Designing a minibinder against a bacterial cold shock domain

The target is a cold shock domain-containing protein from Bacteria candidate phyla.

Target sequence: MKGIIKKLSENGFGFITPDNGGKDVFFHANDVADEGFKSLQEGDAVMFQMGESPKGPKATDVKVAGAETSAEAEAAPSEESSEE

Starting binder sequence: SRIMVERAVRRVERLIRKYAGVPEMREYRETFLFILRRVRRAMRRRDVRKLRSIVEGSRMFVSYIEDLEALAEAISALRRLIEVTRRAARRMSN

Every structure and binding verdict here comes from computation, and none from experiment.

1. The binder's Y64 rests against target F15, F26 and K55, with a backbone hydrogen bond to that lysine. What does Y64→F do? Predicted binding is essentially unchanged, and the starting design remains the baseline. Phenylalanine keeps all these contacts, which suggests that the hydroxyl adds little.

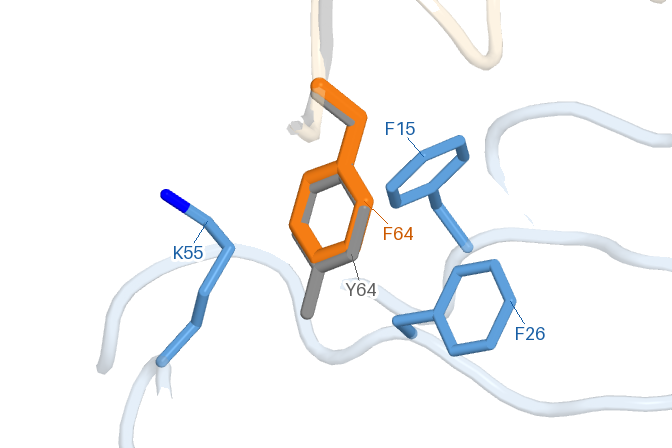
Y64→F beside target F15, F26 and K55, with the old side chain in gray, the new one in orange and target residues in blue. Only one of the repeated predictions is pictured each time, with dashes for its possible hydrogen bonds; a bond that most other predictions lack is treated as absent in the text.

2. The binder's F34 lies against target N11 and G12. How does F34→D, trading a ring for a small acid, fare? It is predicted to improve binding and joins the baseline. Aspartate gives up those contacts and hydrogen-bonds to target H28. A polar side chain probably suits this polar patch better than a large hydrophobic ring.

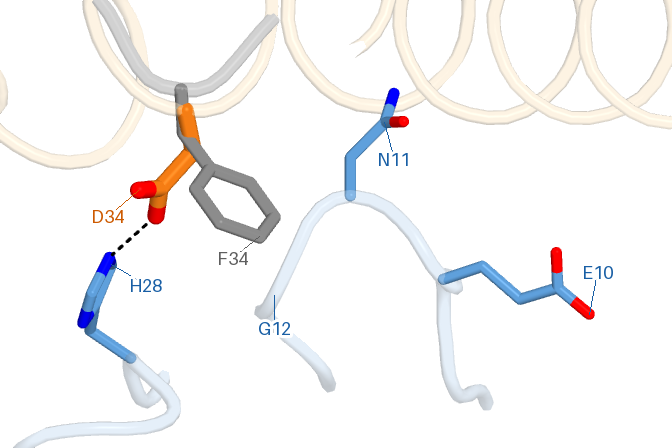
F34→D near target E10, N11, G12 and H28.

3. What happens with T31→V, which swaps a hydroxyl for a methyl where the binder touches target F13? The design ranks lower, so threonine stays. Valine touches the same ring, and the contacts do not explain the difference.

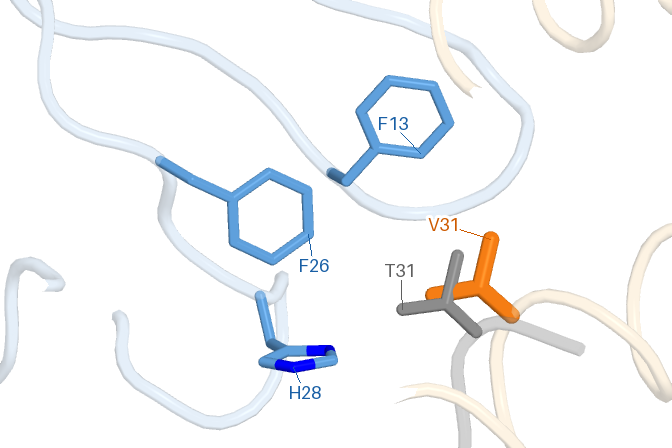
T31→V with target F13, F26 and H28.

4. The binder's D34 now hydrogen-bonds to target H28. What follows from reversing its charge with D34→K? Predicted binding is greatly improved, giving a new baseline. Lysine settles against target N11, while binder E27 picks up packing and hydrogen bonds with target H28. Binder R38 and S53 each lose a hydrogen bond to target E10. The gain may come from the long lysine reaching the target's loop while leaving the histidine free for E27.

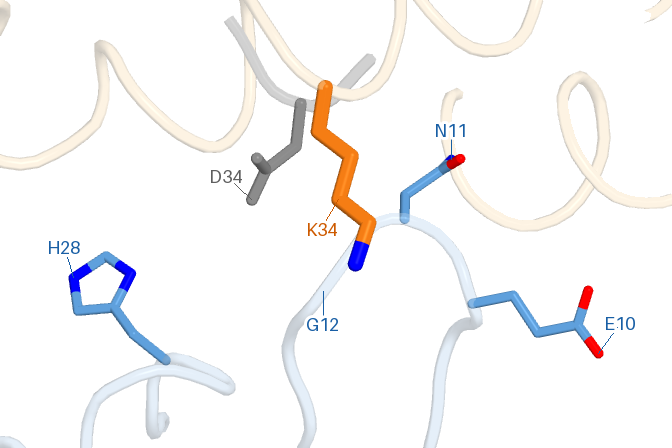
D34→K near target E10, N11, G12 and H28.

5. Binder R38 forms a salt bridge with target E10 and a hydrogen bond with target N11, while binder M60 lies across target K7, F13 and F15. How does R38→N/M60→E compare? It is predicted to impair binding severely and is dropped. Asparagine hydrogen-bonds to the target's N11 and E10 backbone but makes no salt bridge, and glutamate loses target F13. Binder Y28 gains contact with target K55. A charge beside aromatic rings may be costly, though this step cannot separate the two replacements.

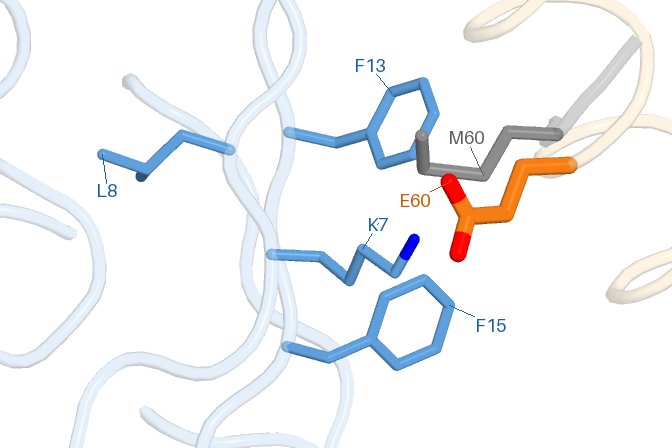
M60→E among target K7, L8, F13 and F15.

6. In the baseline, binder Y28 leans on target F26 and H28. What is the effect of Y28→Q, which is polar but has no ring? The replacement is computed to be highly unfavorable and is discarded. The binder can no longer be placed reliably on the target, so its new contacts are unknown. Packing between rings probably helps anchor this helix.

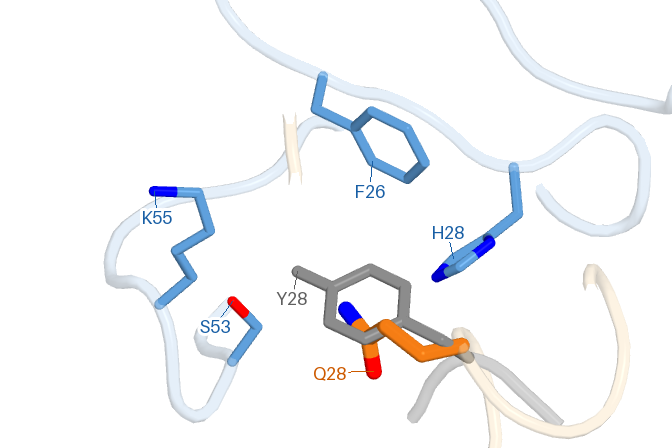
Y28→Q, overlaid on the earlier design's pose, with target F26, H28, S53 and K55.

7. Binder Y28 still touches target F26 and H28, and binder S58 hydrogen-bonds to target N11. What if Y28→F/S58→A removes both hydroxyls? The pair is predicted to boost binding, and both replacements are carried forward. Phenylalanine keeps its neighbors and adds target K55, alanine only grazes target N11, and binder P23 meets target P54. Better packing may outweigh the lost hydrogen bond, but neither replacement can be credited alone.

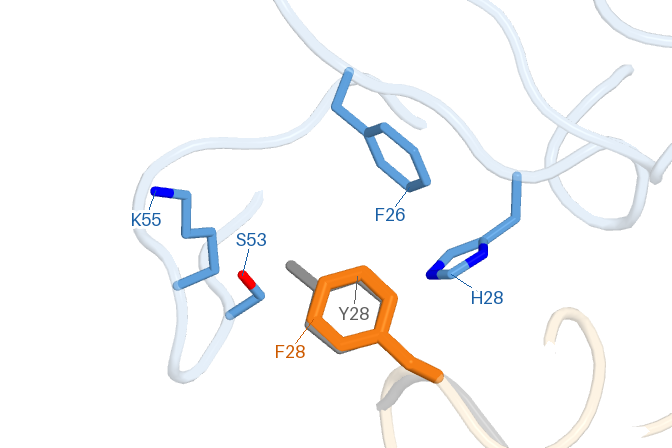
Y28→F with target F26, H28, S53 and K55.

8. Binder R38 pairs with target E10 and hydrogen-bonds to target N11. Where does R38→D rank? Far lower, so arginine stays. Aspartate scarcely reaches either partner. Elsewhere, binder S53 gains a hydrogen bond to target E10, and binder E27 loses its packing against target K58. The likely problem is that a short acid offers repulsion where arginine offered attraction, and also misses the loop's hydrogen bonds.

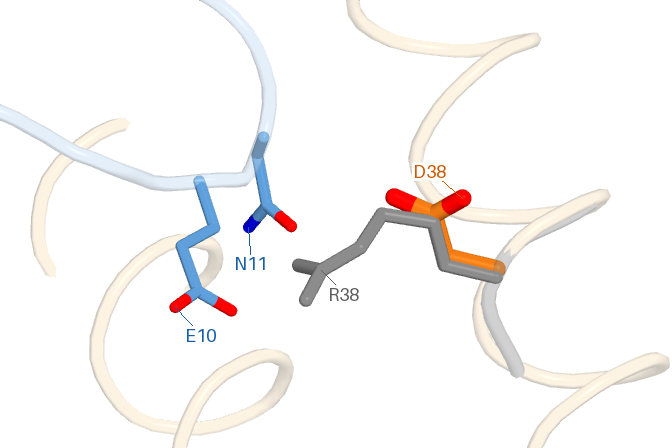
R38→D beside target E10 and N11.

9. Binder A58 only brushes target N11, and binder L68, in a loop, rests on target K55. What comes of enlarging one and trimming the other with A58→R/L68→A? Predicted binding is sharply reduced, and the baseline holds. No dependable arrangement of the complex emerges. Arginine might crowd the target's loop, or alanine might remove useful packing against the lysine, and the two effects cannot be told apart.

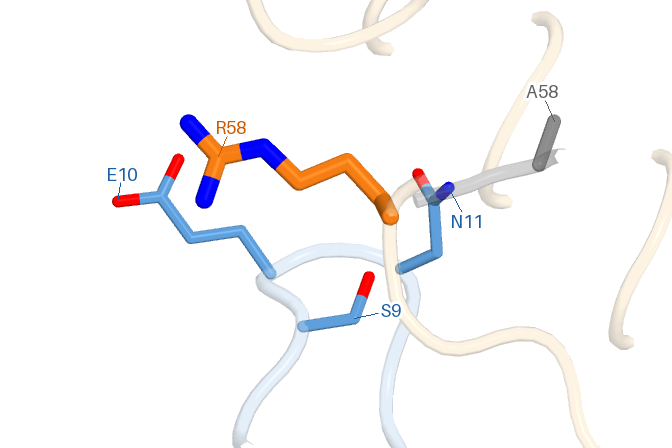
A58→R, overlaid on the earlier design's pose, with target S9, E10 and N11.

10. In the same binder loop, D67 makes a salt bridge with target K55. How does the design respond to D67→P? The replacement is predicted to diminish binding greatly and is not kept. The binder's position on the target becomes uncertain. Proline both removes the charge and restricts the backbone, so either the missing salt bridge or a reshaped loop could be responsible.

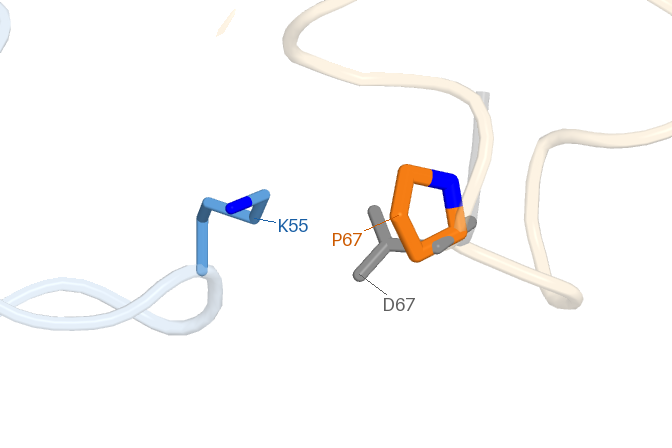
D67→P beside target K55.

11. Glutamate reaches one carbon farther than aspartate. What does R38→E do where the binder's arginine engages target E10 and N11? It is computed to be strongly unfavorable, leaving the baseline as it is. Glutamate finds no lasting contact with the target. Binder S53 gains a hydrogen bond to target E10, while binder E27 stops packing against target H28. As both acids fare poorly, repulsion from the target's glutamate is a plausible cause.

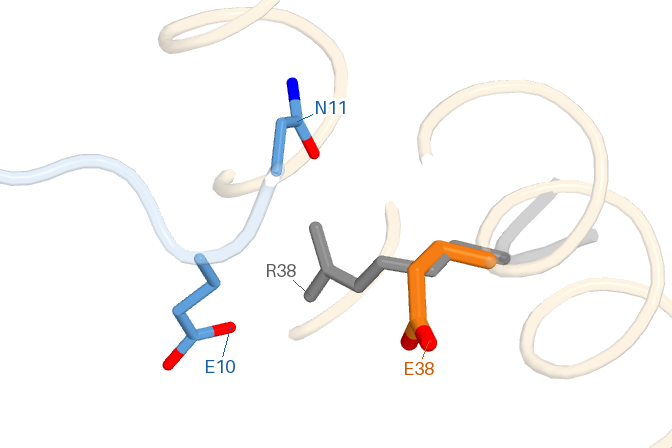
R38→E beside target E10 and N11.

12. Binder R38 and D67 form salt bridges with target E10 and K55, respectively. What is the result of R38→F/D67→E? The design ranks much lower, and neither replacement is retained. Phenylalanine touches only target N11, whereas glutamate preserves the bridge to target K55 and packs against it. Binder S53 gains a hydrogen bond to target E10, but binder P23 and E27 lose packing against target P54 and K58, and binder Y64 loses its backbone hydrogen bond. Losing arginine's polar contacts may matter most, although the longer acid could also shift the interface.

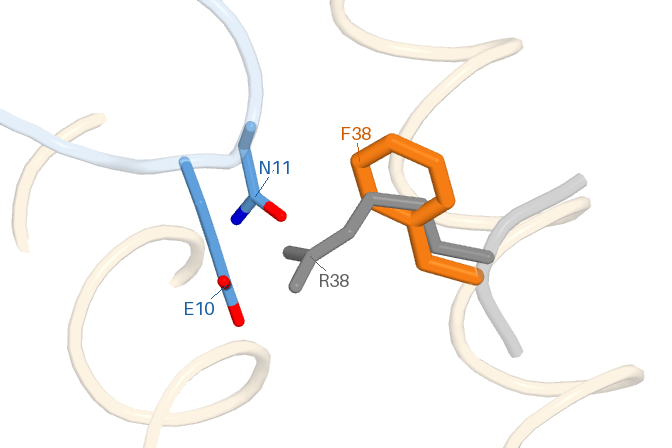
R38→F beside target E10 and N11.

13. Binder K34 lies against target N11, which binder A58 just skims. How do two branched hydrophobic residues, K34→I/A58→I, perform here? They are predicted to impair binding and are set aside. Each isoleucine makes much the same contact as its predecessor, while binder E27 loses packing against target K58. This polar loop may offer little reward for hydrophobic bulk, but the contacts do not single out either replacement.

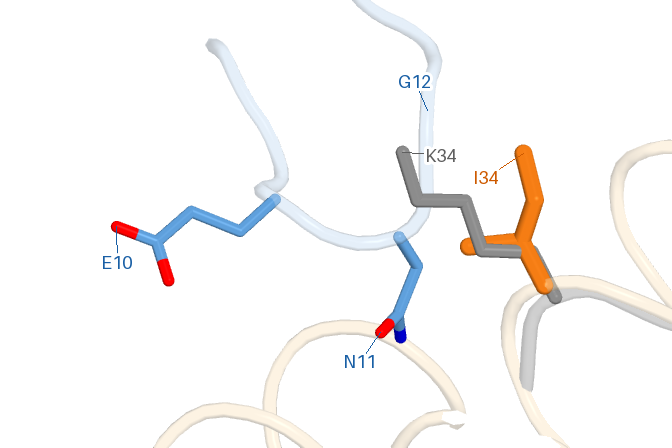
K34→I near target E10, N11 and G12.

14. Binder E27 hydrogen-bonds to target H28, forms a salt bridge with target K58 and touches target S53 and P54. What does E27→H bring? Predicted binding is much reduced, so glutamate remains. The variant yields no trustworthy placement from which to read contacts. Histidine, bulkier and mostly neutral, probably cannot stand in for an acid that serves both a histidine and a lysine on the target.

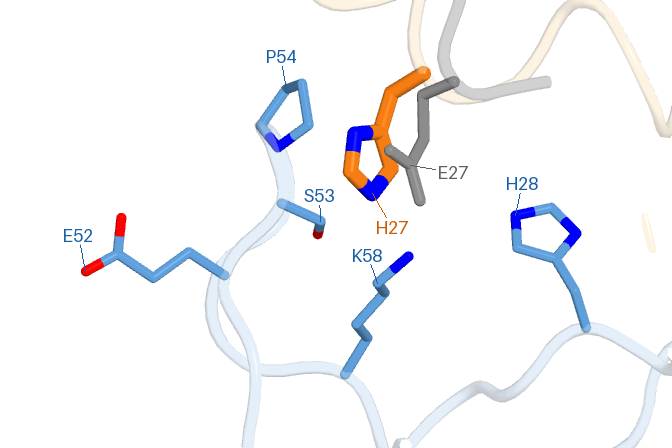
E27→H among target H28, E52, S53, P54 and K58.

15. Binder T31 and F61 meet target F13 from neighboring helices. What if T31→D/F61→H makes both more polar? The pair is predicted to diminish binding substantially and is rejected. Histidine still touches target F13, while aspartate leaves it and hydrogen-bonds to target H28. The target's phenylalanine probably prefers less polar cover, though the share of each replacement is unknown.

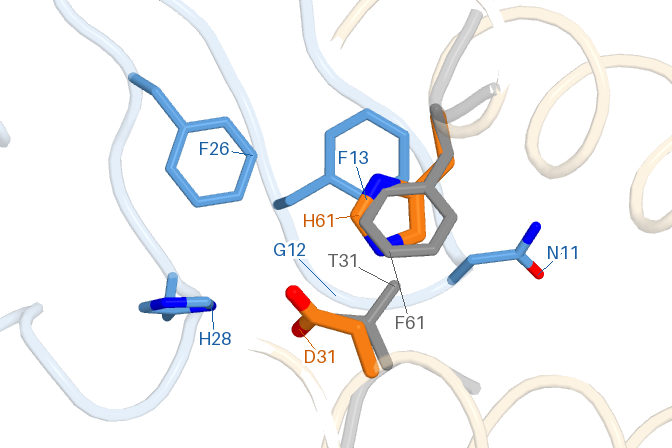
T31→D/F61→H with target N11, G12, F13, F26 and H28.

16. Binder R38 still holds target E10 by a salt bridge and target N11 by a hydrogen bond. How does a neutral amide, R38→Q, compare? It ranks lower, though by less than the acids, and arginine is kept. Glutamine hydrogen-bonds only to the backbone of target E10, and binder S53 also gains a bond to that residue. Avoiding repulsion while keeping some hold on the loop may explain the milder loss.

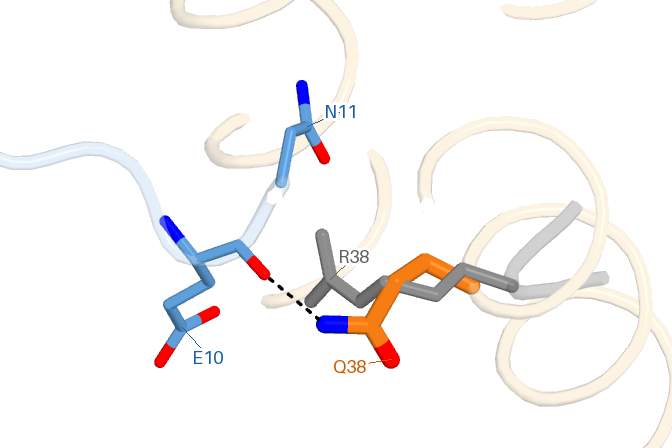
R38→Q beside target E10 and N11.

17. With binder T31 against target F13, and binder R38 engaging target E10 and N11, what does T31→V/R38→N do? Predicted binding is about the same, so the baseline stands. Valine keeps the contact with target F13, and asparagine hydrogen-bonds to both the target's N11 and its E10 backbone. Binder S53 and I54 gain contacts with target E10, while binder E27 loses packing against target H28. The hydrogen bonds may make up for the salt bridge, which would point to M60→E as the main cost in step 5. That inference is tentative, since the baselines differ and T31→V alone ranks lower in step 3.

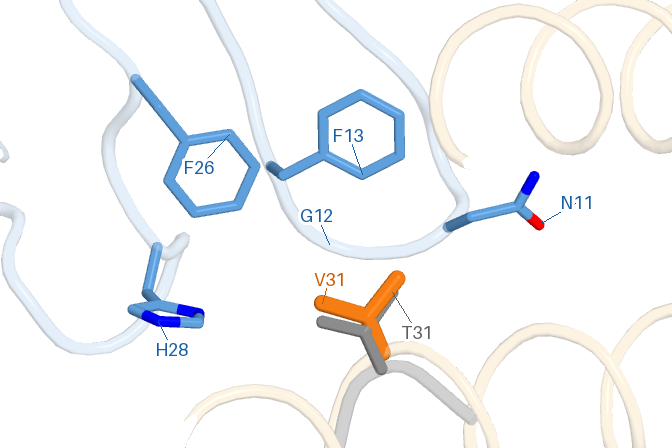
T31→V with target N11, G12, F13, F26 and H28.

The best design is the baseline set in step 7, which differs from the start by Y28→F/F34→K/S58→A. It ranks far higher than the starting binder, and its interface is predicted with confidence.

Final binder sequence: SRIMVERAVRRVERLIRKYAGVPEMREFRETFLKILRRVRRAMRRRDVRKLRSIVEGARMFVSYIEDLEALAEAISALRRLIEVTRRAARRMSN

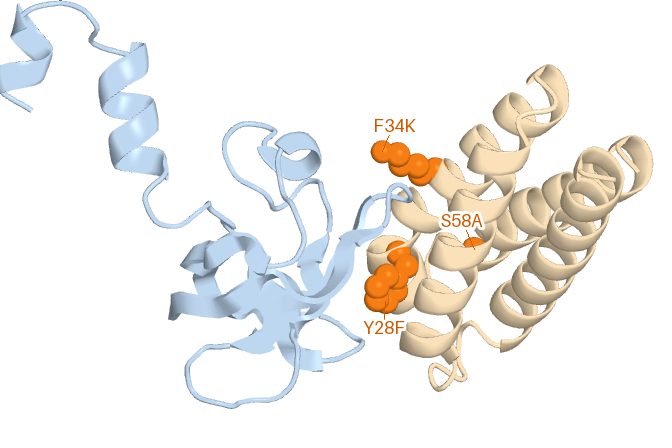
The whole final complex, with the target in pale blue, the binder in pale orange and the side chains that differ from the start as orange spheres.

The predictions favor a binder that covers the target's aromatic strand residues F13, F15 and F26 with largely nonpolar side chains. Binder F28, M60, F61 and Y64 supply that cover, helped by the small T31. Position 28 appears to need a ring, and position 64 accepts tyrosine or phenylalanine.

Around this patch, the predictions favor complementary charges: binder E27 facing target H28 and K58, binder D67 facing target K55 with binder L68 alongside, and binder R38 facing target E10 and N11. Asparagine is tolerated at position 38, at least together with valine at 31. Beside target N11, lysine is the best residue tried at binder position 34, and the leading design keeps position 58 small.

The single replacements most harmful to predicted binding are an acid at 38, glutamine at 28, histidine at 27 and proline at 67. Paired replacements also argue, less directly, against acids next to the target's aromatic patch and against bulky residues at binder position 58.